The target was an Lrp/AsnC ligand binding domain-containing protein from Paracoccaceae.

Target sequence: MTNLVFVQLRCRPGTTYKVAEQILLKEVHSELYSTSGDYDLIMKLYVPEGEDTGKFINGILADVTELERSLTTMTFKAF

Starting antibody Fv, with its heavy (HC) and light (LC) chains each numbered sequentially: VH: DVKLQESGGGSVKLGGSLKLSCVVSGFTFSEHFMSWVRQTPEKRLELVAVITFLLNTQYYPDNVKGRFTISRDNAENTLYLQMSSLKSEDTALYYCARGKGFQPGFLYWGQGTSVTVSS VL: DIQLTQSPASLAVSLGQRATISCRASQSVELAGYNRLHWYQHKPGQPPKLLIKYASTLESGVPARFSGSGSGTDFTLNIHPVEEEDTATYYCQHSYKLPYTFGGGTKLEIK

Folding the sequences together gives this model.
């Protein structure tokens, strides 16, 4: 089982695709989708073995402009 | 099969203009960043332009910024490079290359189209 | 802009021996646990061919005699054993941030 996490991103209104392009340029996600609801994007990531999840996610997001908040969802078991 | 085919190269005088085309097939063109990369006579490789697919955001290095324009036509599967105010240092073999997505680096390249800028 | 410095500029290696090519970046090209450093082979009359992505991952269809290593700012391409068809110029390239840049190239000859 890999260290799979989902990260939801809330973007400043009107900037979802601007944020998505910044994520695409980093080449870190396995999947990226725009979403409805309280968040605008969801990305699927695999955290490398031995990496601190919080530092890994913050390292990706620190220079992303127009980002208002993020929510990281850890996973435990795949079915 | 992924195919990229450049055209539109030729000889042009200093200060002149030229428009390059690249017709692609074998992948979903509208879902990939696309790039132009050139090889100078000194055999150096240089990124010339990148265009994204969500917003068609354009990126240029300083030495061509303001003189070159990258664009795309997703309906025709065609990438363009409009070059103007051409200088002798723009003489090169110009490649169309498939850019980012989940594909690191430049995996697919065309055969190149030659541009010669002469006085 | 990130500068990539390759060394040597050229080398001649006997058939079957090891060729070692260095690439040094002016700053780290590591992002999110991956070194954004790639290696290309370029033969006259052909487009560049991607050999190694992320410093050490072989692209599909590339012979196992090619290998890459390094992290941060210092990277190495190794070819062992060297074969006749390996005569080419080799380039490193980073994709850490735009603009992406290439190293100056290393010309490999088989002596």
């Amino acid at each position: 089982m890999t260290n799979l996490v989902f990260v939801q991103l809330r973007c400043r209104p009107g900037t979802t695709y601007k944020v998505a392009e910044q994520i695409l340029l980093k080449e870190v996600h396995s999947e990226l989708y725009s979403t409805s609801g309280d968040y605008d994007l969801i990305m699927k990531l695999y955290v490398p073995e031995g990496e601190d999840t919080g530092k890994f996610i913050n390292g990706i997001l620190a220079d992303v402009t127009e980002l208002e908040r993020s929510l990281t969802t850890m996973t435990f078991k795949a079915f | 099969d992924v195919k990229l085919q450049e055209s539109g190269g030729g000889s042009v005088k200093l200060g002149g203009s030229l428009k390059l085309s690249c017709v692609v097939s074998g992948f979903t063109f509208s879902e990939h960043f696309m790039s132009w990369v050139r090889q100078t006579p000194e055999k150096r490789l240089e990124l010339v332009a990148v265009i994204t697919f969500l917003l068609n955001t354009q990126y240029y290095p300083d030495n061509v910024k303001g003189r070159f324009t990258i664009s795309r036509d997703n309906a025709e599967n065609t990438l363009y490079l409009q070059m103007s105010s051409l200088k002798s240092e723009d003489t090169a073999l110009y490649y169309c290359a498939r850019g980012k997505g989940f594909q690191p680096g430049f995996l697919y390249w065309g055969q190149g189209t030659s541009v010669t800028v002469s006085s | 802009d990130i500068q990539l410095t390759q060394s040597p500029a050229s080398l001649a290696v006997s058939l079957g021996q090891r060729a070692t090519i260095s690439c040094r970046a002016s700053q780290s090209v590591e992002l999110a646990g991956y070194n954004r450093l790639h290696w290309y082979q370029h033969k006259p009359g052909q487009p560049p061919k991607l050999l190694i992505k992320y410093a050490s991952t072989l692209e599909s269809g590339v012979p196992a005699r090619f290998s890459g290593s390094g992290s941060g700012t210092d990277f190495t391409l190794n070819i062992h054993p060297v074969e006749e068809e390996d005569t080419a110029t080799y380039y490193c390239q980073h994709s850490y941030k735009l603009p992406y840049t290439f190293g100056g190239g290393t010309k490999l000859e088989i002596k």

All structures and binding effects described here came from computational prediction, not from laboratory measurement.

The first variant, LC p.Gly33Ser, was predicted to strengthen binding. Glycine at this CDR-L1 position had made no steady contact, whereas serine hydrogen-bonded to Glu51 in a target loop and rested against target Phe56. Giving the carboxylate a small polar partner apparently outweighed the loss of a salt bridge between LC Arg36 and target Glu27. The edit was kept.

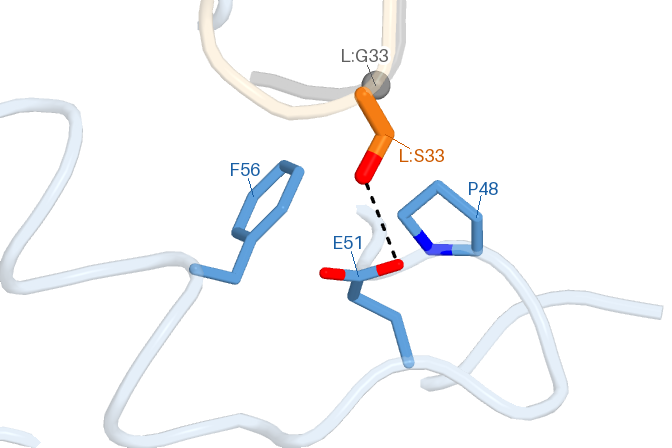
LC p.Gly33Ser near target Pro48, Glu51 and Phe56, with the old residue in gray, the new one in orange and target residues in blue. Only one of the repeated predictions is pictured each time, with dashes for its possible hydrogen bonds; only those that persist from model to model count as bonds in the text.

Adding LC p.Leu31Tyr, also in CDR-L1, was predicted to strengthen binding relative to the best design so far. Leucine had only packed against target Lys26. Tyrosine kept that contact, added a hydrogen bond to it and reached target Val28, while the LC Arg36 salt bridge returned. A ring bearing a hydroxyl seemed to suit this partly polar, partly nonpolar surface, and the edit was carried forward.

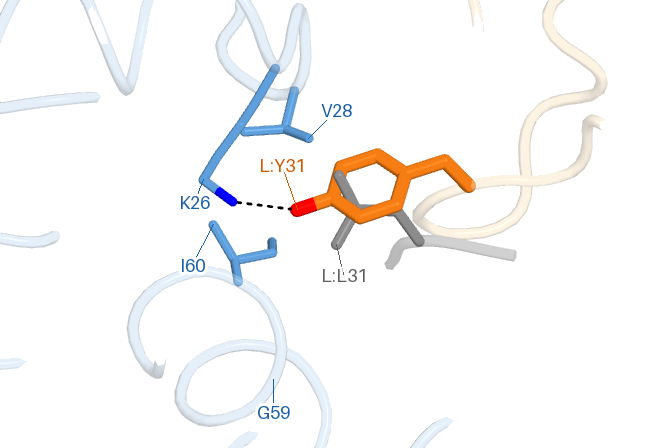
LC p.Leu31Tyr near target Lys26, Val28, Gly59 and Ile60.

In CDR-H2, HC p.Leu55Phe was predicted to weaken binding sharply and was discarded. Both residues lay against Tyr17, Lys18 and Glu21 on a target helix and made a backbone hydrogen bond to that glutamate. The contacts therefore did not explain the loss, although the rigid ring may have fitted less comfortably.

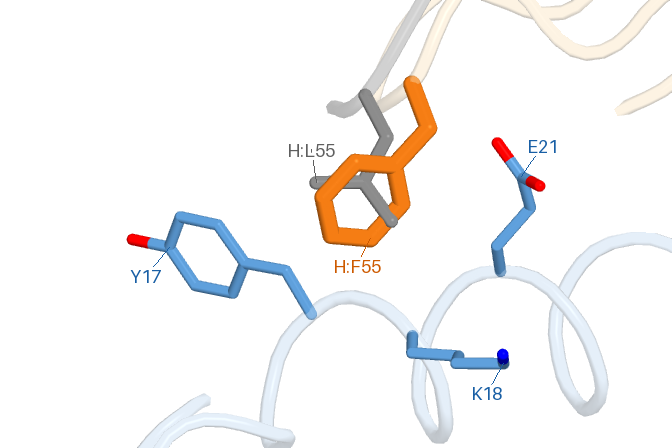
HC p.Leu55Phe near target Tyr17, Lys18 and Glu21.

The CDR-H1 edit HC p.Phe33Ile was predicted to weaken binding and was not kept. Phenylalanine had covered both Leu24 and Leu25 of the target helix, but isoleucine reached only Leu25. HC Leu54 picked up target Leu24, yet this apparently could not replace a broad ring spanning the hydrophobic pair.

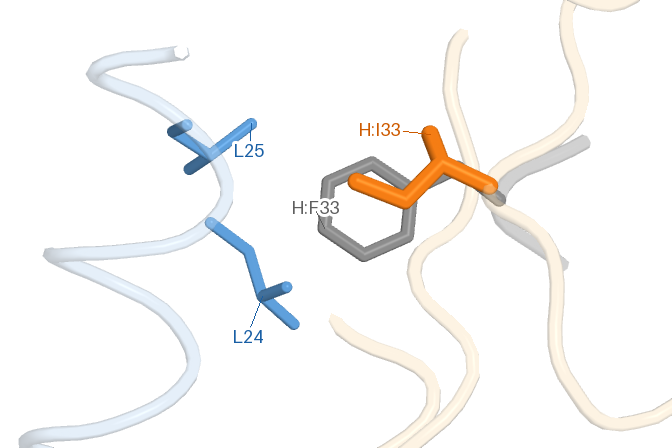
HC p.Phe33Ile near target Leu24 and Leu25.

For HC p.Leu54Gly/LC p.Tyr31Arg/LC p.Tyr54Lys, the prediction was much weaker binding, and the variant was dropped. It removed a leucine that packed on target Tyr17, Ala20 and Glu21, the tyrosine bonded to target Lys26, and a CDR-L2 tyrosine that grazed target Glu27. The complex could not be modelled reliably, so new contacts were unknown. Lost packing and a positive charge placed near the target lysine were both plausible causes.

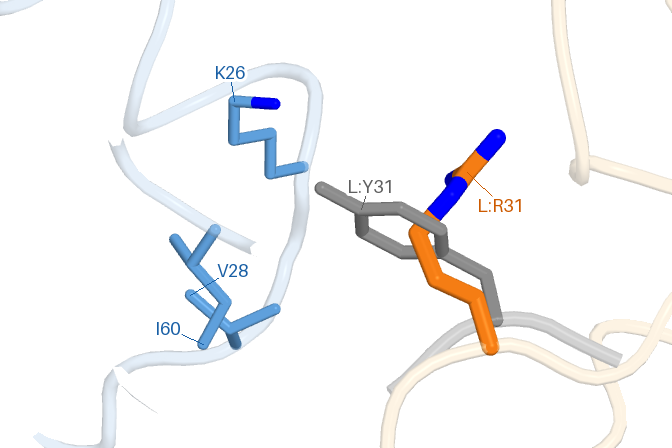
LC p.Tyr31Arg, laid onto the earlier design's pose, near target Lys26, Val28 and Ile60.

The combination HC p.Phe33Met/HC p.Thr57Arg/LC p.Ser33Gly was predicted to weaken binding and was set aside. Arginine replaced a hydrogen bond to target Glu21 with a salt bridge, but methionine missed target Leu24. Glycine only brushed target Pro48, where the serine had packed in the best design so far. HC Leu54 shifted from target Glu21 to Leu24, and HC Tyr59 lost target Leu25. The new charge pair did not appear to repay the lost packing.

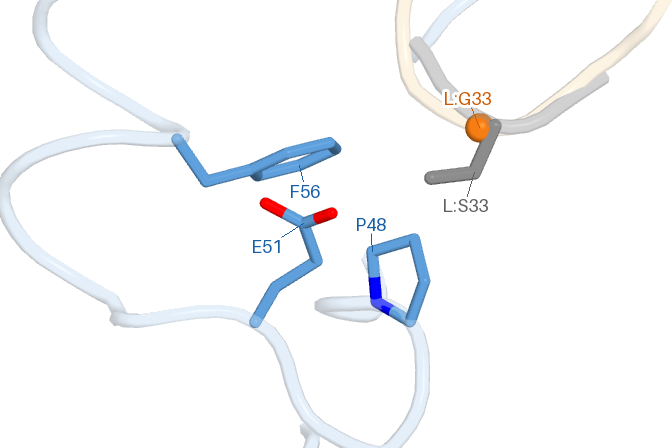
LC p.Ser33Gly near target Pro48, Glu51 and Phe56.

Binding was also predicted to weaken with HC p.Thr52Val in CDR-H2, so threonine stayed. Valine has nearly the same shape and still packed on target Glu21, but it could not form the hydrogen bond. Although HC Leu54 gained contact with target Leu24, the comparison suggested that the glutamate needed this hydroxyl partner.

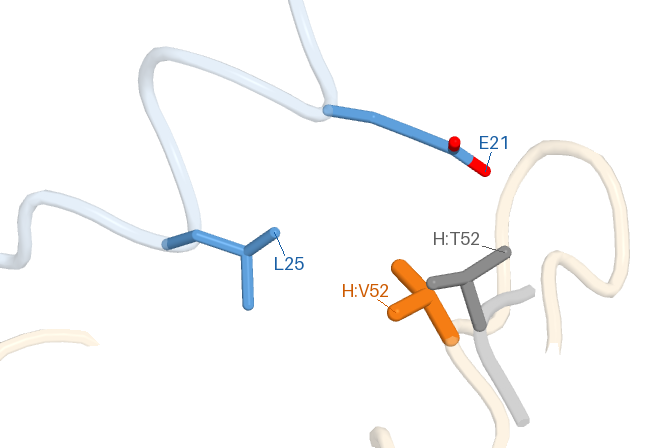
HC p.Thr52Val near target Glu21 and Leu25.

The variant LC p.Ala32His/LC p.Ser33Asn/LC p.Tyr54Gly was predicted to weaken binding greatly and was rejected. Histidine kept alanine's contact with target Phe56 and added Gly59, asparagine traded packing on target Pro48 for a hydrogen bond to Glu51, and glycine gave up a faint touch on target Glu27. Elsewhere, HC Tyr59 lost target Leu25 and the LC Arg36 salt bridge broke. The larger CDR-L1 residues may have shifted the binder, though no edit could be singled out.

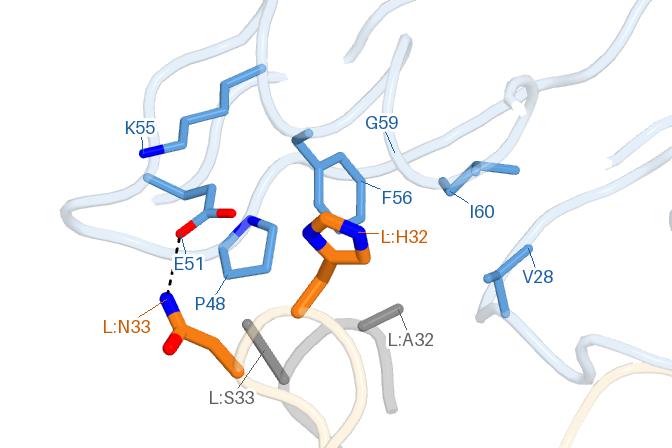
LC p.Ala32His/LC p.Ser33Asn near target Pro48, Glu51, Phe56 and Gly59.

In CDR-H3, HC p.Gln103Asn was predicted to leave binding essentially unchanged and was not adopted. Both amides only skimmed target Glu27, so shortening the side chain seemed to matter little.

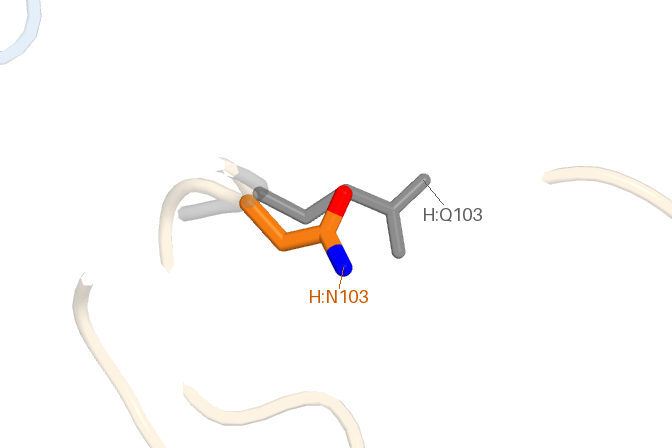
HC p.Gln103Asn, with no target residue close enough to be drawn.

HC p.Gln58Thr likewise made no appreciable difference to predicted binding, and glutamine was retained. Although the position lay in CDR-H2 between two contacting residues, neither side chain steadily engaged the target.

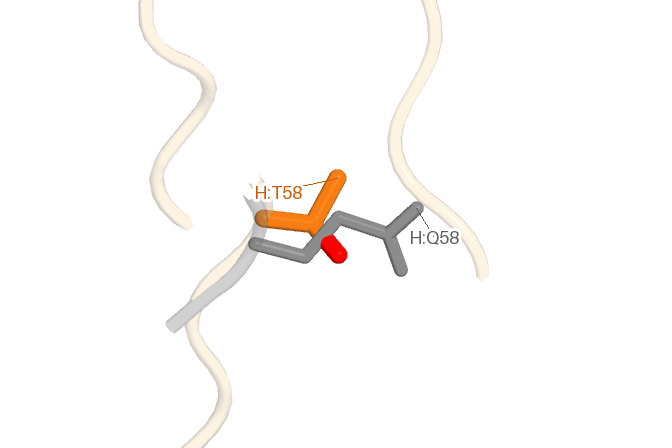
HC p.Gln58Thr, with no target residue near enough to be shown.

HC p.Leu54Phe was predicted to weaken binding severely and was discarded. Leucine had nestled against Tyr17, Ala20 and Glu21 of the target helix. Phenylalanine kept Glu21 and gained Leu24 but lost the other two, which suggested that the site beside the small alanine demanded a particular shape as well as hydrophobicity.

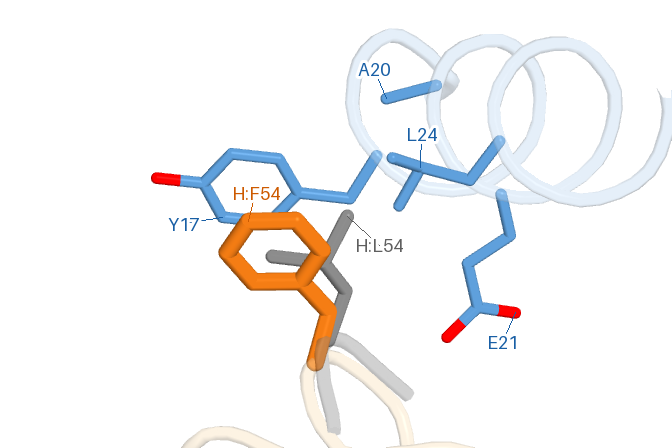
HC p.Leu54Phe near target Tyr17, Ala20, Glu21 and Leu24.

With LC p.Ala32Ser, binding was predicted to weaken, and alanine stayed. Both residues packed on target Phe56, but the variant lost the distant contact between HC Tyr59 and target Leu25. A hydroxyl may have been less suited than a plain methyl group to this nonpolar surface.

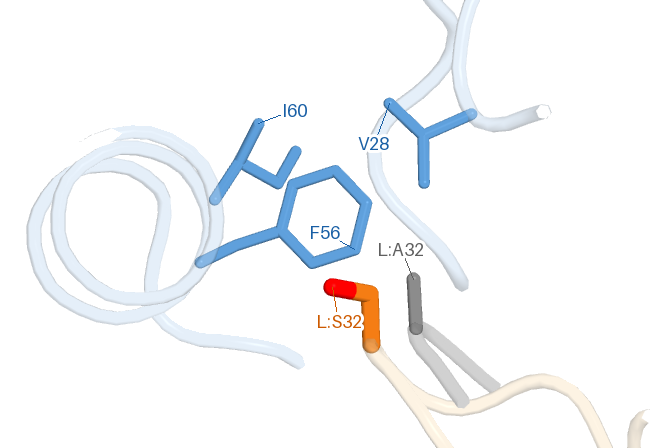
LC p.Ala32Ser near target Val28, Phe56 and Ile60.

A large loss of binding was predicted for HC p.Phe33Val/HC p.Thr52Tyr/HC p.Leu55His, which was dropped. The original residues had covered the target helix from Tyr17 to Leu25 and supplied hydrogen bonds to its Glu21. No dependable arrangement of the complex emerged, so new contacts could not be assessed, but all three positions had already been sensitive to single edits.

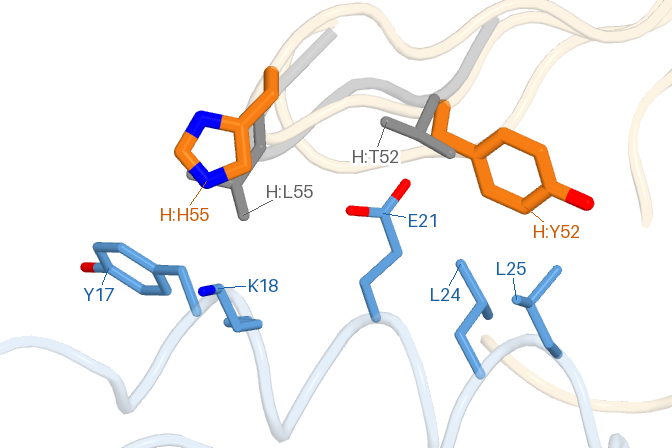
HC p.Thr52Tyr/HC p.Leu55His near target Tyr17, Lys18, Glu21, Leu24 and Leu25.

The CDR-L1 edit LC p.Arg36Leu was predicted to weaken binding and was not retained. Arginine had hydrogen-bonded to the backbone of target Lys26 and Glu27 and formed a salt bridge with the latter. Leucine, unable to do either, only grazed target Lys26 and Val28. LC Tyr31 traded its hydrogen bond to target Lys26 for a backbone bond and packing at Ile60, and LC Tyr34 met target Val28. These gains apparently fell short of replacing the polar anchor.

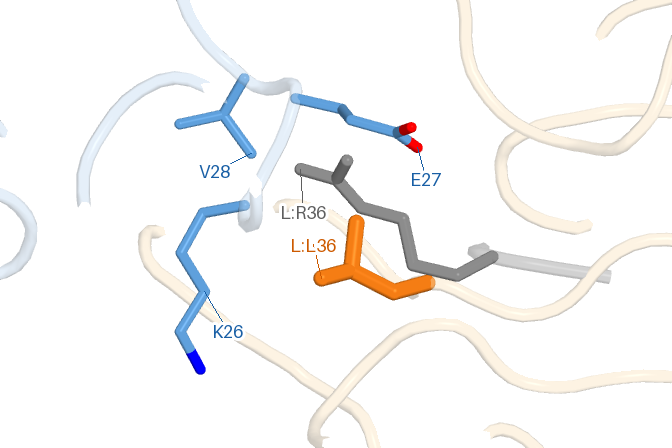
LC p.Arg36Leu near target Lys26, Glu27 and Val28.

The variant HC p.Leu54Met/HC p.Tyr59Lys/LC p.Ser33Gly was predicted to weaken binding markedly and was set aside. Methionine held target Tyr17 and Ala20 but exchanged Glu21 for Leu24. Lysine lost the tyrosine's packing on target Leu25, and glycine loosened the contact with target Pro48. HC Phe102 gained target Glu31, but reduced packing at several sites probably dominated, with each edit's share unresolved.

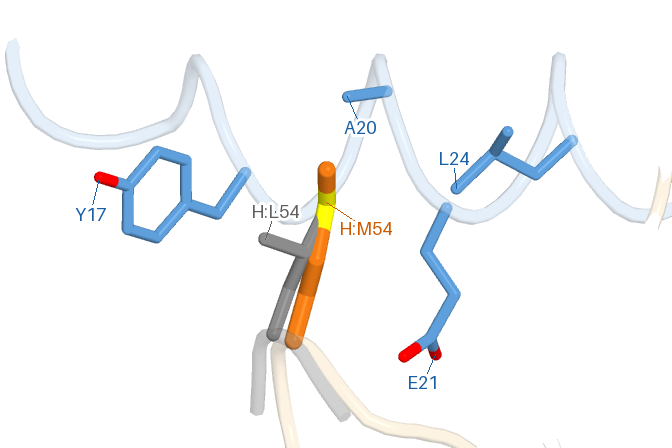
HC p.Leu54Met near target Tyr17, Ala20, Glu21 and Leu24.

Much weaker binding was predicted for HC p.Leu55Tyr, so leucine remained. Tyrosine preserved the contacts with target Tyr17 and Lys18 and the backbone hydrogen bond to Glu21, but no longer packed on that glutamate. Since phenylalanine had also fared poorly with that packing intact, aromatic bulk was the likelier shared problem.

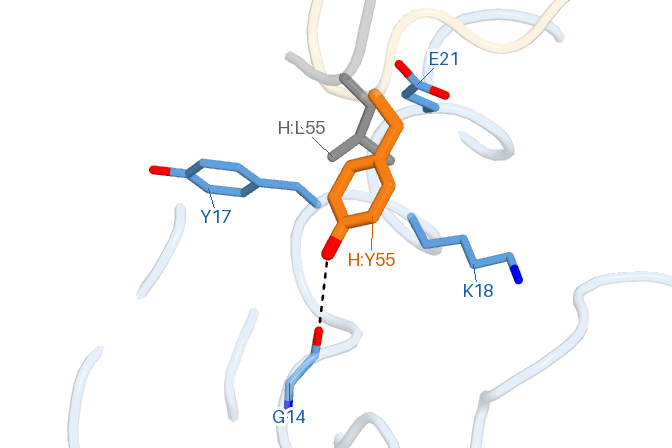
HC p.Leu55Tyr near target Gly14, Tyr17, Lys18 and Glu21.

The CDR-H3 variant HC p.Gly101Gln/HC p.Phe102Arg/HC p.Gln103Asn was predicted to strengthen binding and became the best design so far. Position 101 still made no steady contact, and arginine brushed target Leu24 where phenylalanine had brushed Ser30. Asparagine now packed on target Glu27, while the unedited HC Pro104 settled against target Leu25. Because the asparagine edit alone had been neutral, the gain probably required one or both neighboring edits, perhaps through a change in loop shape.

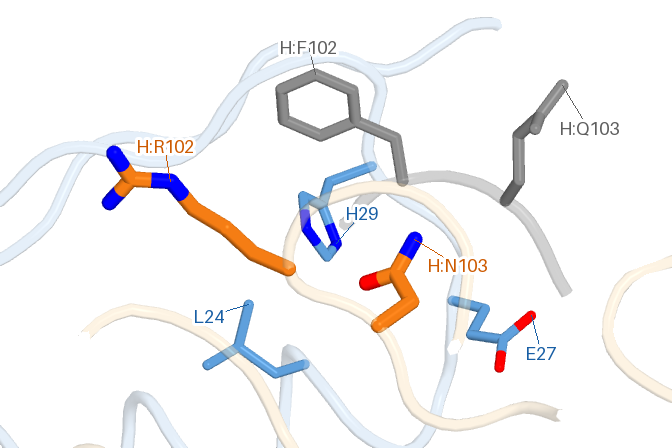
HC p.Phe102Arg/HC p.Gln103Asn near target Leu24, Glu27 and His29, with the old binder laid onto the new pose.

Against that design, HC p.Thr57Asn/LC p.Arg36Val/LC p.Tyr54Arg was predicted to weaken binding greatly and was rejected. Asparagine preserved the hydrogen bond to target Glu21, but valine lost arginine's bonds to the backbone of target Lys26 and Glu27. LC Tyr54 had by then been hydrogen-bonded to target Glu27, and its replacement bonded to that residue's backbone. LC Tyr31 and LC Tyr34 made new contacts, with target Ile60 and with Val28 and Pro48 respectively. The pattern resembled LC p.Arg36Leu and suggested a lost anchor, though the other edits may have contributed.

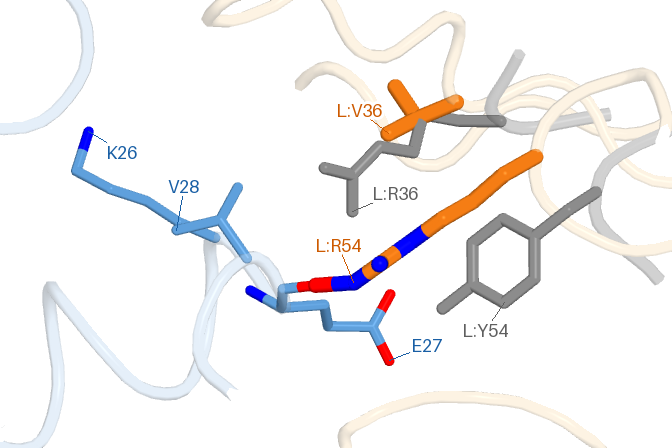
LC p.Arg36Val/LC p.Tyr54Arg near target Lys26, Glu27 and Val28.

The best design overall carried HC p.Gly101Gln/HC p.Phe102Arg/HC p.Gln103Asn/LC p.Leu31Tyr/LC p.Gly33Ser. It was predicted to bind far more strongly than the starting antibody, with a confidently modelled interface.

Final sequence: VH: DVKLQESGGGSVKLGGSLKLSCVVSGFTFSEHFMSWVRQTPEKRLELVAVITFLLNTQYYPDNVKGRFTISRDNAENTLYLQMSSLKSEDTALYYCARGKQRNPGFLYWGQGTSVTVSS VL: DIQLTQSPASLAVSLGQRATISCRASQSVEYASYNRLHWYQHKPGQPPKLLIKYASTLESGVPARFSGSGSGTDFTLNIHPVEEEDTATYYCQHSYKLPYTFGGGTKLEIK

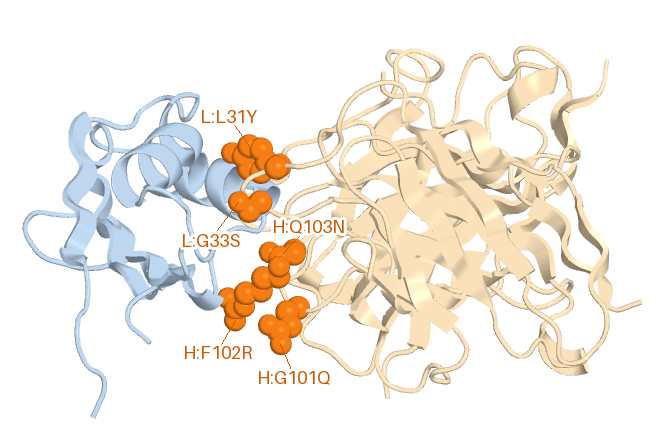
The final complex, with the target in pale blue, the binder in pale orange and side chains differing from the start as orange spheres.

Along the target helix, the predictions favored leucines at HC 54 and 55 against Tyr17 through Glu21, and hydrogen-bond donors for target Glu21, as supplied by HC Thr52 and HC Thr57. The target's Leu24 and Leu25 were best covered by an aromatic ring at HC 33, supported by HC Phe53, HC Tyr59 and HC Pro104. Around target Lys26 through Val28, the preferred partners were LC Tyr31 and the backbone-binding LC Arg36, with LC Tyr54 and HC Asn103 meeting Glu27. Small residues suited the adjoining patch: nonpolar LC Ala32 against target Phe56 and Ile60, and polar LC Ser33 beside target Pro48 and Glu51. The predictions argued against aromatic rings at HC 54 or 55, a smaller side chain at HC 33, a hydroxyl at LC 32, and nonpolar replacements for HC Thr52 or LC Arg36.